Biochemist: What surface of the target does the binder cover?

Structural biologist: It covers several helices, strands and loops of a DUF1415 domain-containing protein from Methylococcaceae, where nonpolar patches lie among charged side chains. The structures and binding effects we discuss are all computed rather than measured.

Biochemist: Here are the starting sequences.

Target: MTETDQHQIINATRNWLASVVIGLNLCPFARHEWEKNRIRYAVINHTDIADCLENVIEECIVLDADESIETTLLIYPHQFQAFEEYLDFLALAEEIMELQDYQGTYQVASFHPGYHFNGEEPDDAANYTNRSPYPMLHILREDSIEQAILNHPDPDGIPRRNIELTRQLGGDKLKALLAKCQQGSSAN

Binder: MNKEVIEKMKDMTSDEAADYLEDVGKQMVAEGASKEDLMELWYAYKRDPIAEQMFNAYLFVFFLSLFK

Structure prediction before any mutation:
Amino acid sequence: MTETDQHQIINATRNWLASVVIGLNLCPFARHEWEKNRIRYAVINHTDIADCLENVIEECIVLDADESIETTLLIYPHQFQAFEEYLDFLALAEEIMELQDYQGTYQVASFHPGYHFNGEEPDDAANYTNRSPYPMLHILREDSIEQAILNHPDPDGIPRRNIELTRQLGGDKLKALLAKCQQGSSAN
Amino acid sequence: MNKEVIEKMKDMTSDEAADYLEDVGKQMVAEGASKEDLMELWYAYKRDPIAEQMFNAYLFVFFLSLFK
């Protein structure tokens, strides 16, 4: 993968964060970190699962060493395209992080282009709360989440609010927002 | 108790599970559970593969918010 392709992938991810995650306020804690440039974007080109898992731990080590990075998005542009393969990888990533004693320090939020909540209809607009331009793992610092809660007026309402909002907007509008992120049409 | 909560969730949609886990957390705190007790439930839940298709992103936040 060329350096130009990597920049395009990161740019699409930044557009998604700005227009969907932050723009729809799906994660009310994300705007500050985005504005302060504290989000690390790691594009993972490995195709072997063992190498992909090793990269998860390597990114945890990067977070250990550099407090200026608040959170990391591991982006898999060429792997885990099928949602079932992504879920299998995610389960292995969770397991290796526990074995390496990261439980209680870091946790992972899941994002995938075909994300589908258990027991919900595949076309349910609420699925778009976790749909992203690429398969991703979002590594979060548990301490950062705890600090963010101190300043949020209603942190326990976020999931229900996101479900209601996405269903009000509808899947067609949300699909169009996601598609626009990869066209490279937004200003820098 | 943690096993019973997780086993019951396997029969639920993500909408139902979100409501259920909120109620479980509220009930545990009302009965005197510590923050550590709720975190134990959270990590037991996250170890189950079904958790990867649930509304996880904010459940952790919700549990912590009960001690805000």

The best binder so far serves as the template for each mutant. What does Lys46→Asn/Val61→Met/Lys68→Phe do?

Structural biologist: In the template, Lys46 pairs with the target's Glu94, Val61 rests against its Phe29, Ile149 and Pro155, and Lys68 hydrogen-bonds to its backbone at Ile149 and His152. The mutant ranks far worse. No reliable pose emerges, so lost polar contacts and crowding by methionine are only possibilities.

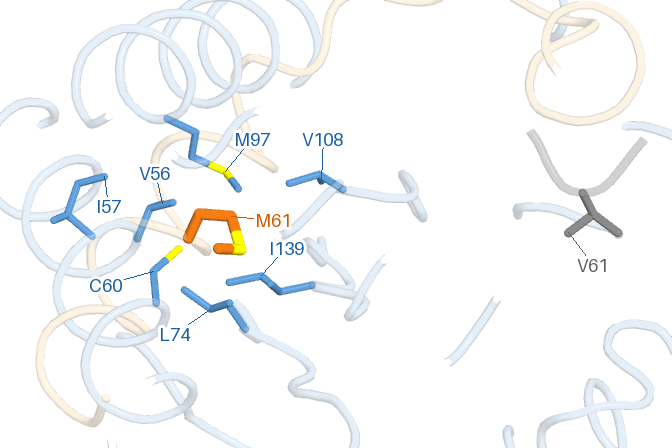
Val61→Met is overlaid on the template's pose, with the old side chain gray, the new one orange and target residues, including Val56, Leu74 and Met97, blue. The close-ups each come from a single predicted structure, whose polar contacts are dashed; the text goes by what most predictions agree on, which may be fewer bonds.

Biochemist: And Thr13→Gln/Phe62→Lys?

Structural biologist: Thr13 lies against the target's Gly119, and Phe62 against its Asp156. The pair is predicted to weaken binding. Lysine might seem a natural partner for aspartate, but the pose is too uncertain to show whether they meet.

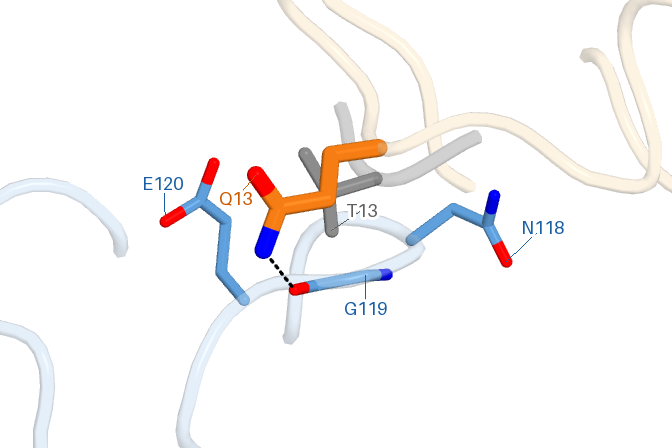
Thr13→Gln is shown with the target's Asn118, Gly119 and Glu120.

Biochemist: What about Ser14→Val/Phe55→Met?

Structural biologist: Both original residues touch the target's Phe117. Ser14 also hydrogen-bonds with its Asn118 and Glu120, while Phe55 reaches its Ile163. This mutant is computed to be unfavorable, again without a dependable pose. Losing the hydroxyl or the aromatic ring could be responsible.

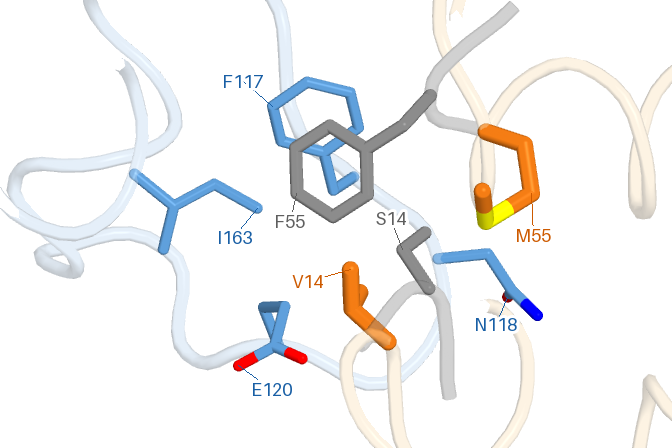
Ser14→Val/Phe55→Met is shown with the target's Phe117, Asn118, Glu120 and Ile163.

Biochemist: How does Glu52→Gln/Ala57→Asn fare?

Structural biologist: Glu52, in helix 4, touches the target's Leu90 and sits near its Glu94; Ala57 has no stable partner. The mutant ranks better and becomes the template. Gln52 adds packing and a backbone hydrogen bond at the target's Leu87, while Asn57 grazes its Ala109. Replacing an acid with an amide plausibly relieves repulsion from Glu94, although either substitution may contribute.

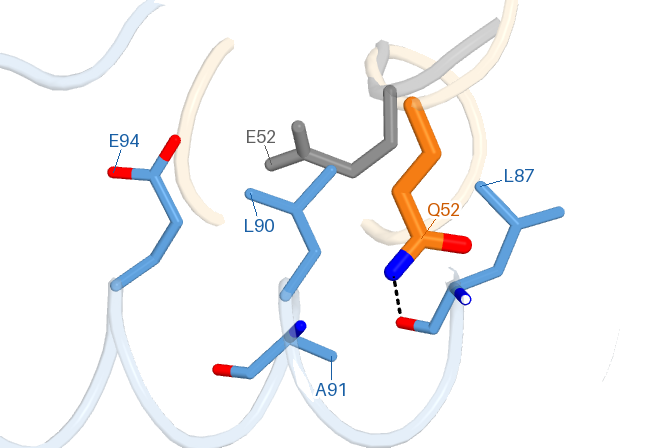
Glu52→Gln is shown with the target's Leu87, Leu90, Ala91 and Glu94.

Biochemist: What happens with Met54→Lys/Asn56→Thr?

Structural biologist: Met54 leans on the target's Asn118, and Asn56 makes no lasting contact. The combination is predicted to be damaging, so the template stays. Lys54 hydrogen-bonds to Asn118, and Thr56 meets the target's Phe117 and Asn130. However, the binder's Met12 and Ser14 lose backbone bonds to Asn118, which may outweigh those gains.

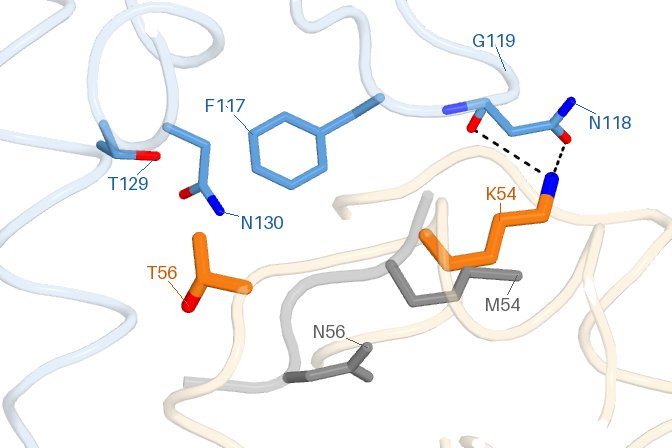
Met54→Lys/Asn56→Thr is shown with the target's Phe117, Asn118 and Asn130.

Biochemist: And Asp15→Glu/Tyr58→Gln?

Structural biologist: Asp15, in helix 2, sits near the target's like-charged Glu120, and Tyr58 covers its Pro159. The pair is predicted to be tolerated, with no clear gain, and is not kept. The longer Glu15 forms a salt bridge with the target's Arg167 but remains near Glu120, so attraction and repulsion may offset each other. Gln58 still touches Pro159.

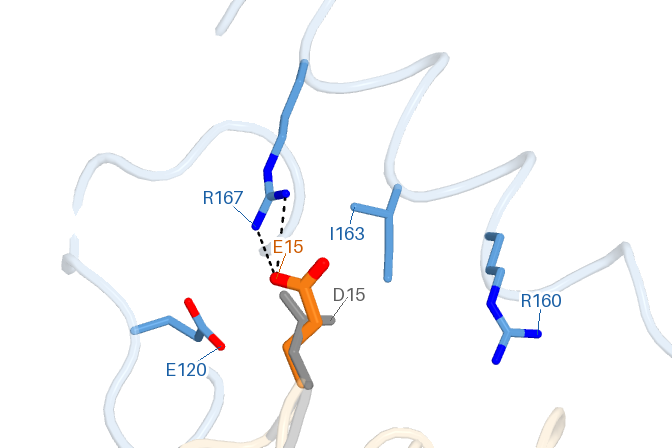
Asp15→Glu is shown with the target's Glu120, Arg160, Ile163 and Arg167.

Biochemist: What of Asp15→Glu/Glu22→Lys/Phe55→Leu?

Structural biologist: Asp15 again starts near the target's Glu120, Glu22 has no regular partner in this template, and Phe55 contacts the target's Phe117 and Ile163. The mutant ranks about the same, leaving the template unchanged. Glu15 pairs with the target's Arg167, and Lys22 with its Asp156, though close to its positive Arg160. Leu55 only brushes Phe117, so new salt bridges may be compensating for poorer packing.

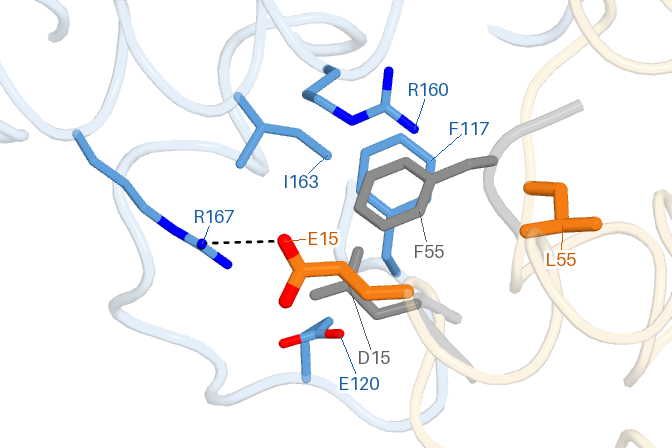
Asp15→Glu/Phe55→Leu is shown with the target's Phe117, Glu120, Ile163 and Arg167.

Biochemist: And Asp15→Glu/Asn56→Thr/Tyr58→Gln?

Structural biologist: Asp15 neighbors the target's Glu120, Tyr58 rests on its Pro159, and Asn56 has no settled contact. Together the substitutions are predicted to strengthen binding, and all are carried forward. Glu15 bridges the target's Arg160 and Arg167 and touches its Ile163, while Gln58 meets its Ile158 and Pro159. Thr56 is all that separates this from the neutral Asp15→Glu/Tyr58→Gln mutant, yet it has no steady partner. It may act indirectly, through the binder's local shape.

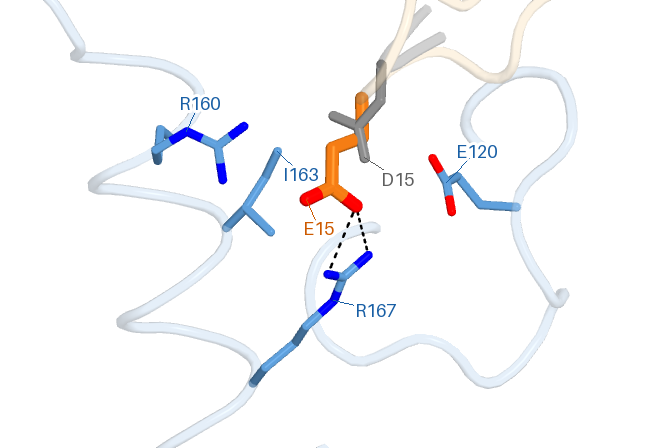
Asp15→Glu is shown with the target's Glu120, Arg160, Ile163 and Arg167.

Biochemist: How about Asp11→Ser/Phe55→Leu?

Structural biologist: Asp11 makes no sustained contact, whereas Phe55 now lies against the target's Phe117, Pro159 and Ile163. This one ranks worse and is set aside. Ser11 finds no partner, and Leu55 merely skims the target's Tyr115 and Phe117. Leucine probably fills this nonpolar patch less well, here without new salt bridges to compensate.

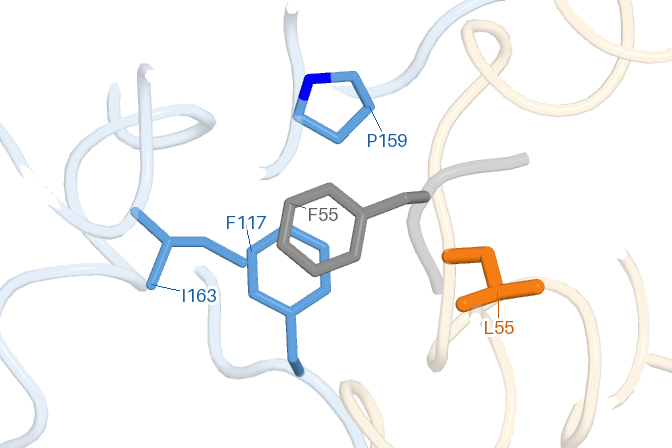
Phe55→Leu is shown with the target's Phe117, Pro159 and Ile163.

Biochemist: What does Met9→Leu/Asp11→Ser/Ala18→Ile do?

Structural biologist: Met9 and Asp11, in helix 1, have no stable target contacts; Ala18 touches the target's Pro159. The mutant is computed to be favorable and takes over as template. Ile18 stays on Pro159, and the binder's Glu22 regains a salt bridge with the target's Arg160. A larger nonpolar side chain may cover the proline better, though Leu9 and Ser11, still without partners, could help indirectly.

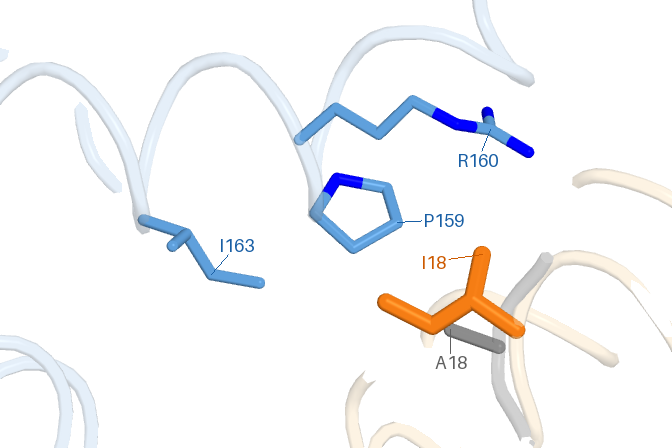
Ala18→Ile is shown with the target's Pro159, Arg160 and Ile163.

Biochemist: And Asp19→Glu/Glu22→Lys/Phe60→Tyr?

Structural biologist: Asp19 and Glu22 both pair with the target's Arg160, while Phe60, in helix 5, sits against its Gln107, Glu142 and Ile145. Binding is predicted to weaken greatly, so the template stands. Glu19 loses contact, Lys22 turns to the target's Asp156, and Tyr60 leaves Gln107. Abandoning Arg160 is a plausible cost, since the earlier, tolerated mutant with Lys22 kept Asp19 and had no Glu22 bridge to lose.

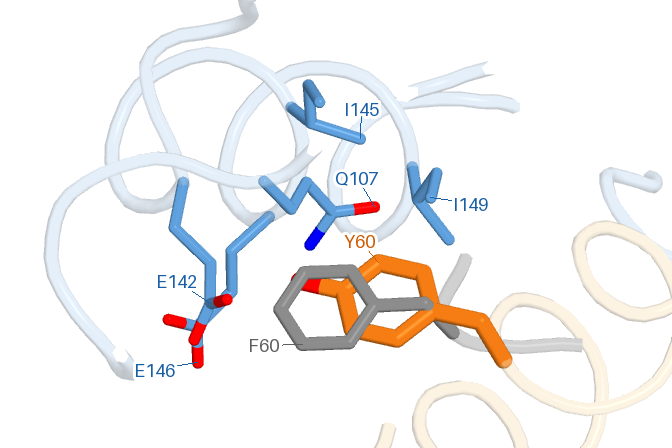
Phe60→Tyr is shown with the target's Gln107, Glu142 and Ile145.

Biochemist: What about Ile18→Val/Trp42→Phe?

Structural biologist: Ile18 rests on the target's Pro159, and Trp42 on its Gln107. The mutant is computed to be strongly unfavorable and is dropped. Phe42 still meets Gln107, but Val18 scarcely reaches Pro159. The binder also loses Glu22's salt bridge and Asn57's bond to the target's Val108 backbone. Smaller side chains may loosen the fit at either site.

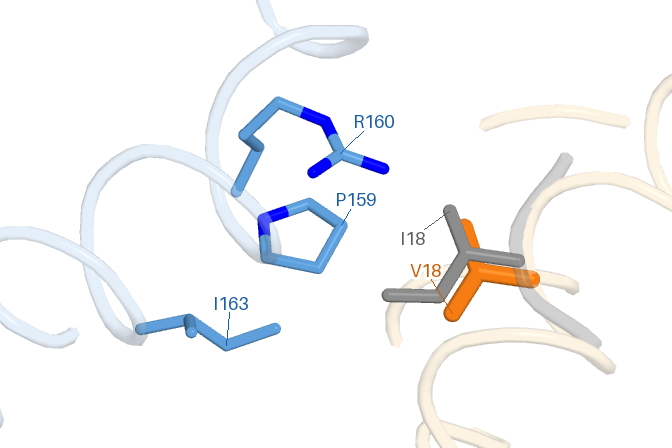
Ile18→Val is shown with the target's Pro159, Arg160 and Ile163.

Biochemist: How does Tyr43→Ala/Phe60→Tyr/Lys68→Thr compare?

Structural biologist: Tyr43 touches the target's Gln103 and hydrogen-bonds to its Glu142, which Phe60 also contacts. Lys68 bonds to the target's Ile149 backbone. The mutant ranks worse and is not adopted. Tyr60 supplies its own hydrogen bond to Glu142, but Ala43 and Thr68 keep only glancing contacts. The added hydroxyl probably cannot repay what those shorter residues give up.

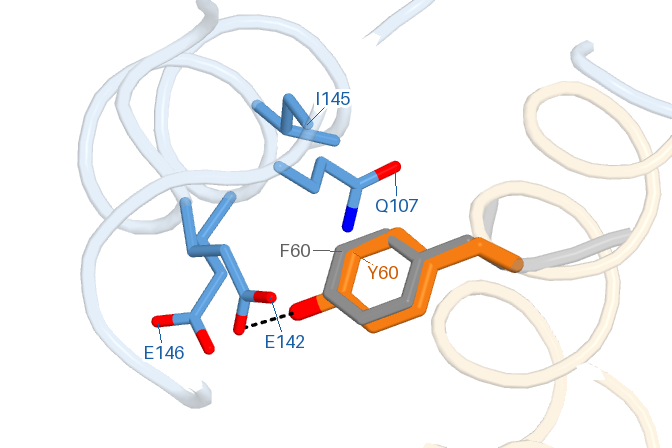
Phe60→Tyr is shown with the target's Gln107, Glu142, Ile145 and Glu146.

Biochemist: And Ser14→Gln/Lys35→Tyr/Gln52→Leu?

Structural biologist: Ser14 hydrogen-bonds with the target's Asn118 and Glu120, Lys35 pairs with its Glu146, and Gln52 bonds to its Leu87 backbone. These substitutions are predicted to be highly damaging, and the template remains. Gln14 loses the Asn118 bond, Tyr35 hardly touches Glu146, and Leu52 trades Leu87 for the target's Ala91. Each gives up a polar interaction, so the cost may be shared.

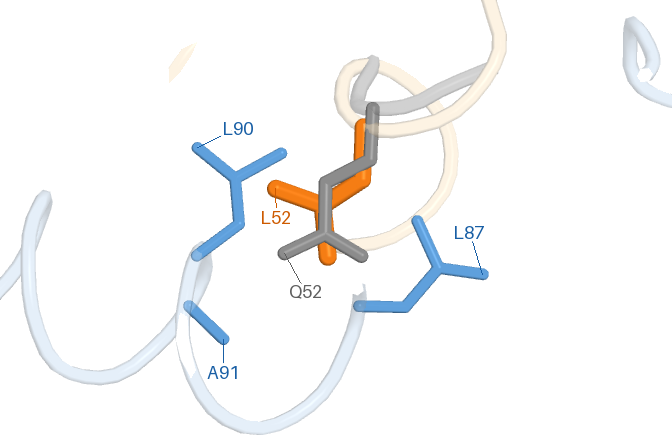
Gln52→Leu is shown with the target's Leu87, Leu90 and Ala91.

Biochemist: What happens with Gln52→Arg/Asn57→Asp/Phe60→Leu?

Structural biologist: Gln52 engages the target's Leu87 and Leu90, Asn57 hydrogen-bonds to its Gln107 and Val108 backbone, and Phe60 contacts its Gln107, Glu142 and Ile145. This mutant ranks far worse and is not kept. Arg52 gains a salt bridge with the target's Glu94 but leaves Leu87, Asp57 bonds to the target's Ser110 backbone instead, and Leu60 retains only Gln107. The new charges apparently fail to replace the lost amide hydrogen bonds and aromatic packing.

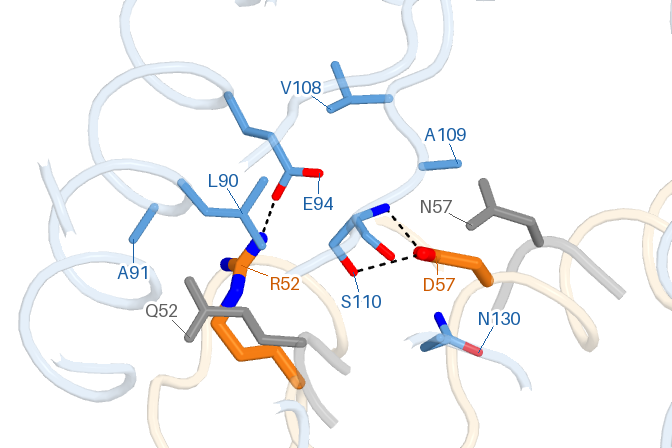
Gln52→Arg/Asn57→Asp is shown with the target's Leu90, Glu94, Val108 and Ser110.

Biochemist: Which design is best overall?

Structural biologist: The template carrying Met9→Leu/Asp11→Ser/Asp15→Glu/Ala18→Ile/Glu52→Gln/Asn56→Thr/Ala57→Asn/Tyr58→Gln ranks far better than the start, with a confidently predicted interface.

Its sequence is: MNKEVIEKLKSMTSEEAIDYLEDVGKQMVAEGASKEDLMELWYAYKRDPIAQQMFTNQLFVFFLSLFK

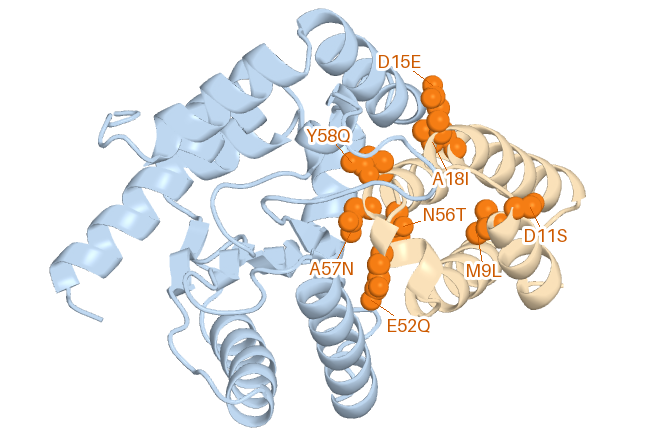
The whole final complex shows the target in pale blue, the binder in pale orange and the substituted side chains as orange spheres.

Biochemist: So what does this target want from a binder?

Structural biologist: Since substitutions came in groups, individual preferences are inferences. The predictions favor a small polar Ser14, with backbone bonds from the binder's Met12, Ser14 and Gln53 holding the target's Asn118. They favor nonpolar bulk, with Ile18 on the target's Pro159, Phe55 on its Phe117 and Ile163, and Phe60 on its Ile145. Neutral amides suit binder positions 52 and 57, where they can bond to the target's backbone, and Tyr43 suits its Glu142.

Acids at binder positions 15, 19 and 22 complement the target's Arg167 and Arg160, while bases at 35, 46 and 47 meet its Glu146, Glu94 and Glu98. The predictions argue against shrinking the large contacting side chains, putting a charge at binder position 52, or gaining a salt bridge at the expense of established packing and hydrogen bonds.